Designing a minibinder against NusG

The target was the transcription antitermination factor NusG from Flavobacteriaceae.

Target sequence: MDCKYSGWHVLYVKSRHEKKVLDALTRLSLEAFLPLVKTKKKWSDRIKIVQLPLIPSYIFVNLKSPQDFHKALSANGACAYIRFGSSYAKVPEREINKIKLLVGSEDVMNLEVDDRVPRVGEFRKIEFGSLSGLRCEVLKVNNINKIVVRIEQLKQNITAILPSYYFEKEPVSA

Starting binder: QDDEDEAQEQFIRLIFFLMLILIKLSKIINRLENKGMDEEEIKFYERIFKELQKEFQRFMKEFPFDPGEEEEKEEQ

Every structure and outcome described here came from computational prediction, not measurement.

The first candidate, Phe16Leu/Leu22Asp, was predicted to be a large regression from its parent, the starting design. Binder Phe16 had rested on the target's Lys98 and Ile99, and Leu22 on its Leu54 and Ile55. No reliable pose emerged, but putting a carboxylate against those aliphatic side chains was a plausible liability.

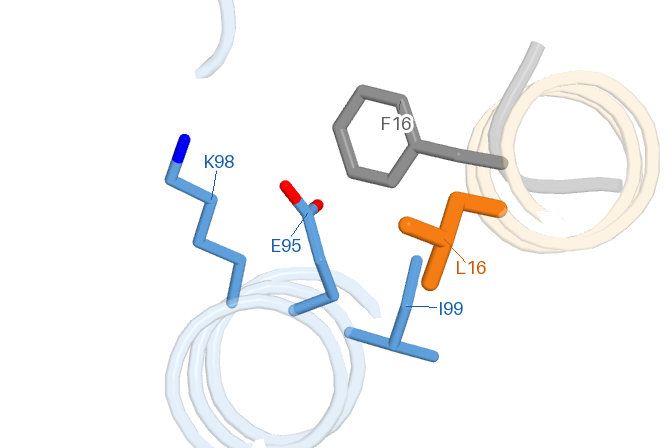
Phe16Leu laid onto the parent's pose near Glu95, Lys98 and Ile99, with the old side chain gray, the new one orange and target residues blue. Dashes in these pictures mark polar contacts in a single prediction; the text counts only contacts that most of the models share.

Leu22Ile/Lys24Ile also signalled a large loss of predicted affinity. In the parent, Leu22 met the target's Leu54 and Ile55, and Lys24 its Ile158. Both replacements were β-branched, which might suit the helix less well, but without a dependable pose the cause stayed open.

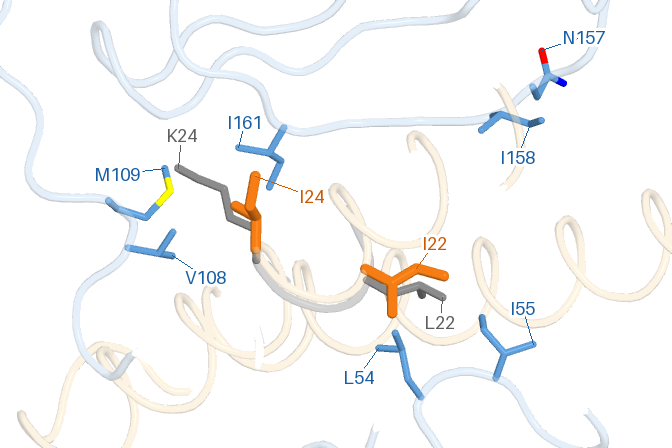
Leu22Ile and Lys24Ile, with target residues including Leu54, Ile55 and Ile158.

With Phe11Lys/Leu14Tyr/Phe16Arg/Phe56Val, the parent remained by far the better predicted binder. All the replaced residues had packed against NusG, Phe11 on its Ile82, Phe84 and Ala89, and Phe56 on its Ile55 and Tyr58. The candidate could not be placed with confidence, perhaps because charges had replaced rings on a largely hydrophobic face.

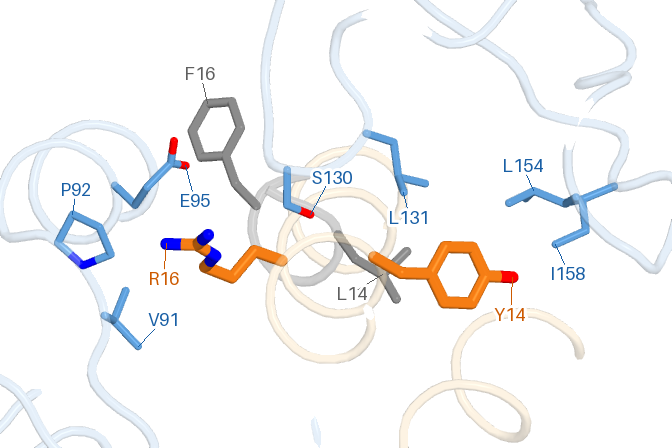
Leu14Tyr and Phe16Arg, with target residues including Glu95, Leu131 and Ile158.

Gln10Met/Lys24Phe/Phe59Asn/Phe65Tyr brought essentially no change in predicted binding and was not kept. Binder positions 10 and 59 lost the target's Tyr165 and Phe128, respectively, suggesting that those contacts were dispensable. The new Phe24 only grazed the target's Met109, while Tyr65 stayed on its Ala80.

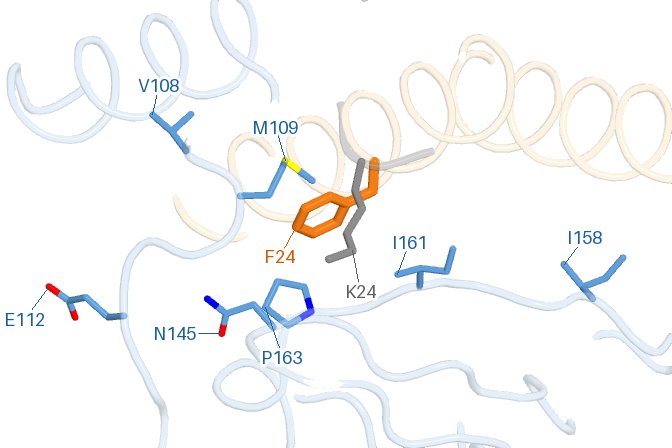
Lys24Phe, with target residues including Val108, Met109 and Ile158.

Ala7Tyr/Lys27Glu/Glu41Met pointed to a loss of predicted affinity. Binder Lys27 had hydrogen-bonded to the backbone of the target's Leu102 and Ser105. A glutamate side chain cannot donate to carbonyls, and those bonds disappeared. Tyr7 still met the target's Phe84 and Met41 made no lasting contact, but the pose moved and Phe11 lost some packing, so the charge reversal was only one suspect.

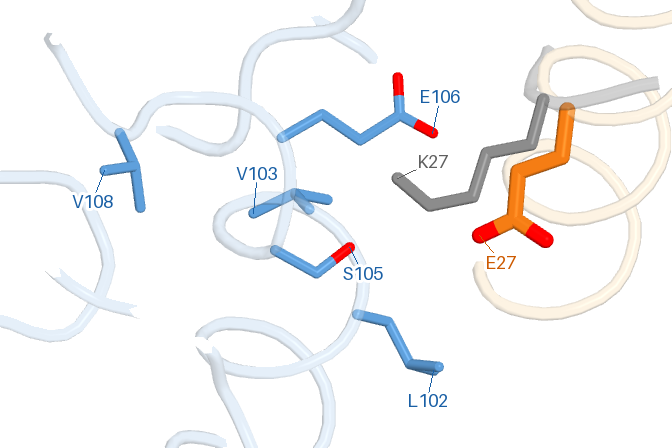
Lys27Glu, with target residues including Leu102, Val103 and Ser105.

Against Phe17Gln/Ile21Leu/Gln53Trp/Glu55Tyr, the parent was again predicted to bind better. Binder Phe17 had lain among the target's Leu131, Ala160, Leu162 and Tyr166, and Ile21 against its Ile158. Neither replacement held a contact in the shifted pose, and nor did Tyr55. Trp53 kept a hydrogen bond to the target's Leu54 backbone and reached its Val37, apparently too little compensation.

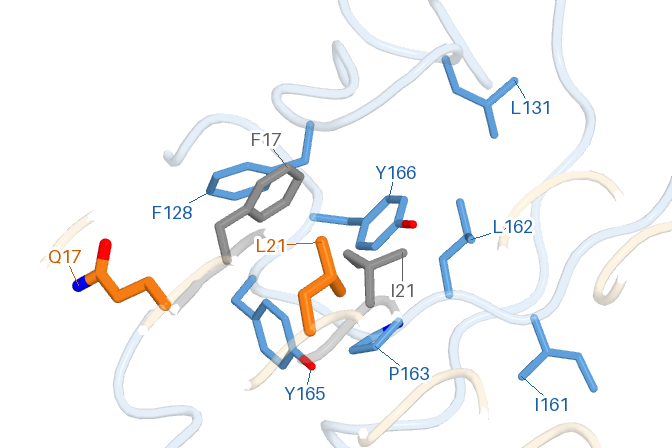
Phe17Gln and Ile21Leu, with target residues including Leu131, Leu162 and Tyr166.

Phe16Trp/Phe17Lys/Leu20Met was a predicted step down from the parent. Trp16 gained a hydrogen bond to the target's Glu95 but left its Ile99, and Met20 settled on its Leu102. Lys17, like glutamine before it, found no stable partner. Lost hydrophobic packing may have outweighed the new bond.

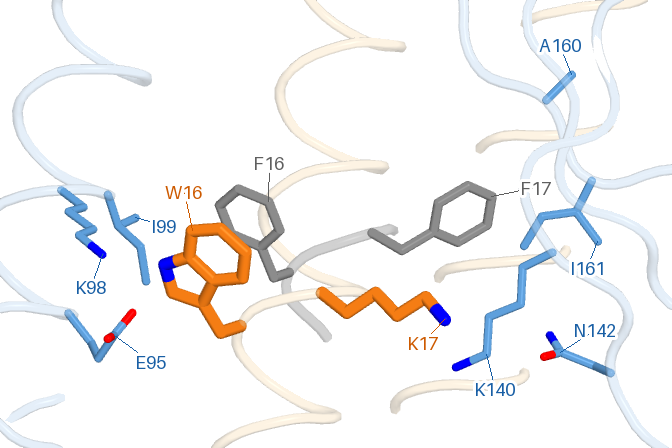
Phe16Trp and Phe17Lys, with target residues including Glu95, Lys98 and Ala160.

Phe16Val/Phe63Gln signalled a gain in predicted affinity and became the parent. Val16 packed on the target's Glu95 instead of Lys98 and Ile99, while Gln63 merely brushed the target's Phe84, where the old ring had packed. The binder shifted, bringing its Ile12 onto the target's Ala89 and Lys90, while its Phe17 left Leu131 and Tyr166. Shedding bulk may have allowed better seating, though the contacts alone did not explain the gain.

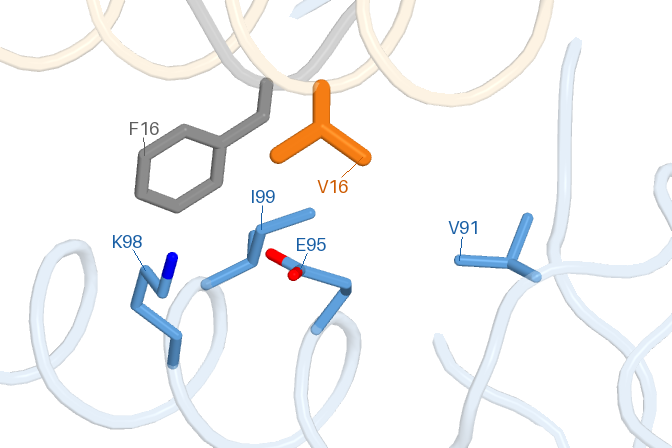
Phe16Val beside the target's Val91, Glu95, Lys98 and Ile99.

With Lys24Gly/Gln53Gly, the new parent was much the stronger predicted binder. Lys24 had only skimmed the target's Val108, but Gln53 had hydrogen-bonded to the backbone of its Leu54. Neither glycine held a contact. Losing that bond, and placing a flexible residue in each helix, could both have contributed.

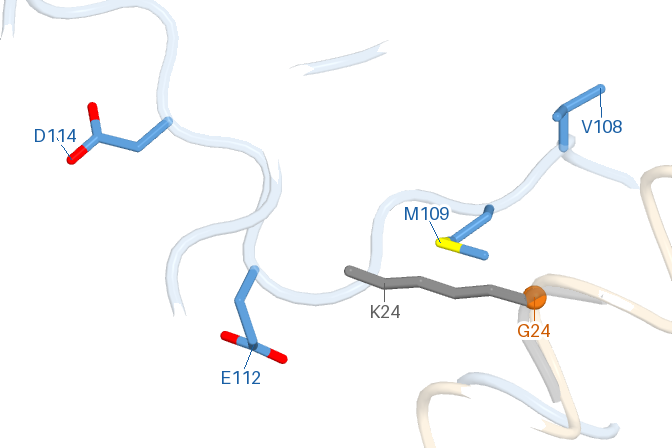
Lys24Gly, with target residues including Val108 and Met109.

Ser26Asn/Lys43Gln/Pro64Thr was predicted to improve on the parent and replaced it. Asn26 kept serine's packing on the target's Val37, and its longer side chain plausibly supplied the reach for a new hydrogen bond to the Lys38 backbone, which binder Asn30 now also engaged. Thr64, unlike the proline, packed on the target's Ile82 and bonded to its Arg83 backbone. Position 43 stayed clear of the interface, so the other two changes were the likelier contributors.

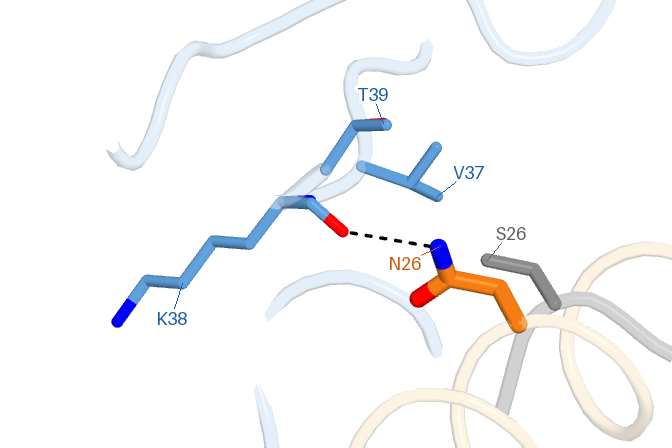
Ser26Asn beside the target's Val37, Lys38 and Thr39.

Gln8Ala/Ile12Val/Arg13Lys/Phe65Glu looked neutral for predicted affinity and was set aside. Ala8 loosened contact with the target's Phe84, and Glu65 gave up phenylalanine's packing on its Tyr12 and Ala80. Meanwhile Val12 added the target's Ala89, and Lys13 moved from its Leu131 to Ser130. Gains and losses may have cancelled.

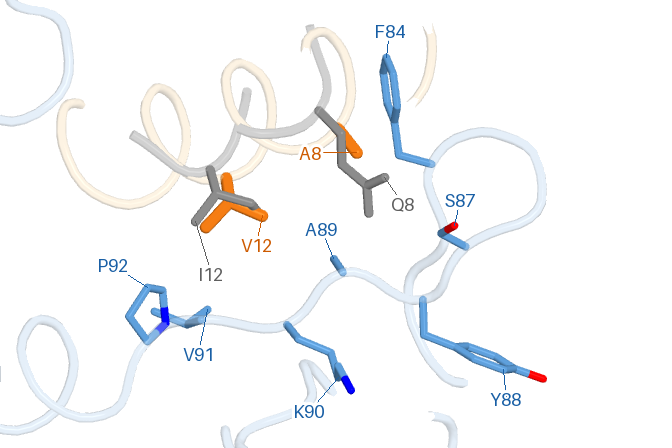
Gln8Ala and Ile12Val, with target residues including Phe84, Ala89 and Val91.

With Glu4Asp/Ile15Met/Leu20Val/Gln57Met, the parent was outperformed in the prediction, and these changes were carried forward. Met15 reached the target's Phe60, where isoleucine had made no steady contact, and Val20 packed on its Leu102, which leucine had only brushed. Met57 traded a hydrogen bond to the target's Pro56 backbone for packing across Ile55, Pro56 and Tyr58. Position 4 remained out of contact. Flexible, nonpolar methionines probably suited this hydrophobic surface, although no change was tested alone.

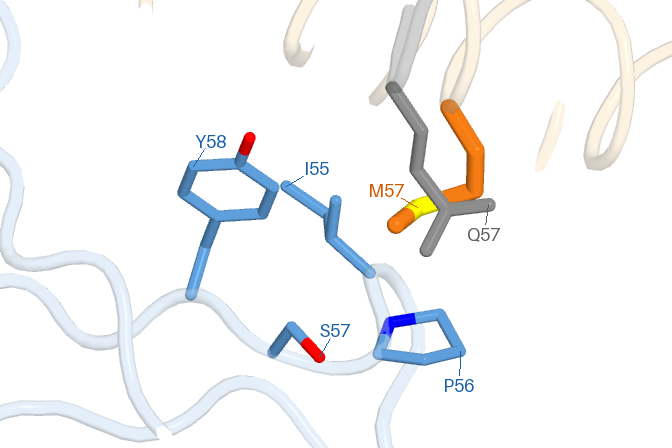
Gln57Met beside the target's Ile55, Pro56, Ser57 and Tyr58.

Tyr45Phe/Pro67Gly/Glu70Val left predicted binding about level with the parent, which stayed. None of the old side chains had held a contact. Phe45 now met the target's Asn145 and Lys146, while Gly67 and Val70, in the binder's tail, grazed its Arg83 and Ala80. These peripheral additions seemed to count for little.

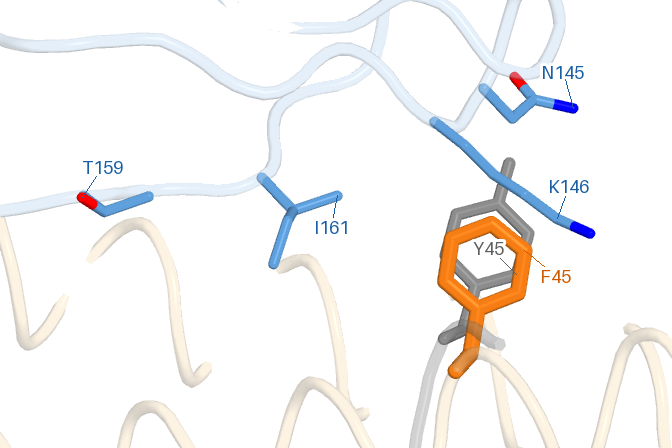
Tyr45Phe, with target residues including Asn145 and Lys146.

Gln8Ala/Glu46Arg/Lys61Ala registered as neutral for predicted affinity and was not adopted. Ala8 kept the target's Phe84 but lost glutamine's packing on Ala89 and its bond to the Lys90 backbone. Arg46 and Ala61 hardly touched NusG. In the shifted pose, binder Asp4 and Asp5 bonded to the target's Ser86 and Ser87, perhaps compensating.

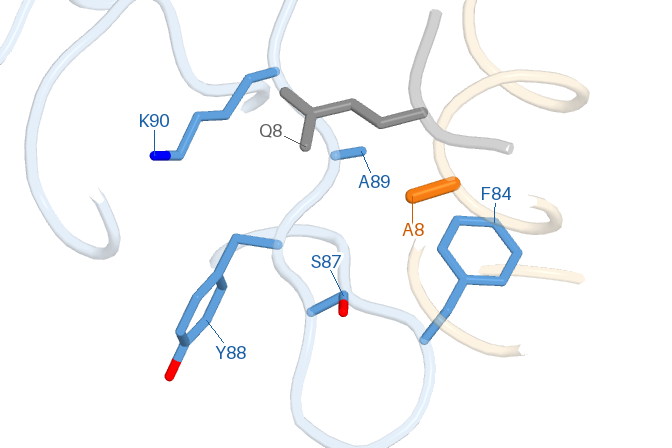
Gln8Ala, with target residues including Phe84, Ala89 and Lys90.

With Gln8Ala/Ile12Val, the parent was roughly matched as a predicted binder and was retained. Ala8 again lost the bond to the target's Lys90, but Val12 spread across its Ala89, Lys90 and Val91, where isoleucine had met only Val91. This end of the helix seemed able to rearrange its contacts at little cost.

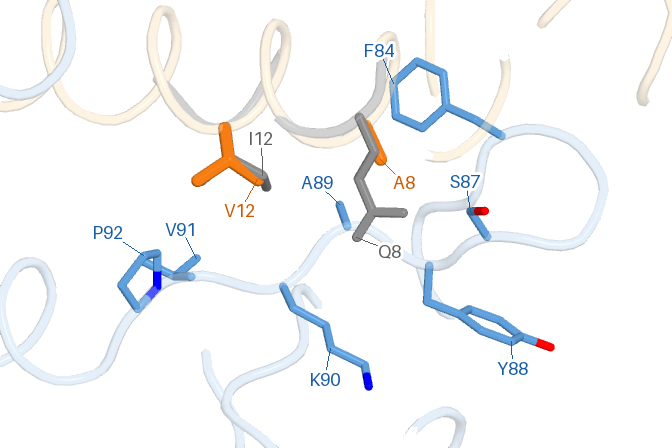
Gln8Ala and Ile12Val, with the parent laid onto the new pose near the target's Phe84, Ala89, Lys90 and Val91.

The best design therefore carried Glu4Asp/Ile15Met/Phe16Val/Leu20Val/Ser26Asn/Lys43Gln/Gln57Met/Phe63Gln/Pro64Thr. It had a confidently modelled interface and was predicted to bind far better than the starting design.

Final binder: QDDDDEAQEQFIRLMVFLMVILIKLNKIINRLENKGMDEEEIQFYERIFKELQKEFMRFMKEQTFDPGEEEEKEEQ

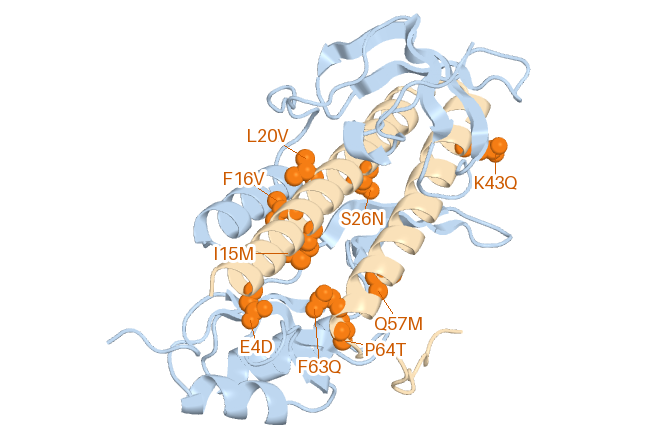
The final complex, with the target pale blue, the binder pale orange and side chains that differ from the start as orange spheres.

The predictions favored a hydrophobic face across both binder helices. Met19 and Ile23, never varied, covered the target's Leu54 and Ile99, supported by Leu22 and Phe56 on Leu54 and Ile55, and Phe11 on Ile82 and Phe84. Methionine at binder positions 15 and 57 suited the target's Phe60 and its Ile55 to Tyr58 stretch, while compact valines suited positions 16 and 20.

Around that core, the predictions favored polar groups able to bond to the target's backbone: Asn26 and Asn30 to Lys38, Lys27 to Val103 and Ser105, Gln53 to Leu54, and Gln63 to Arg83. Thr64 ended up bonded to the target's Tyr58. Binder positions 8, 12 and 65 were tolerant. With the caveat that changes always came in groups, the predictions argued against replacing Leu22, charging the hydrophobic face, putting polar residues at 17 in the starting pose, reversing the charge at 27, or introducing glycines into the helices.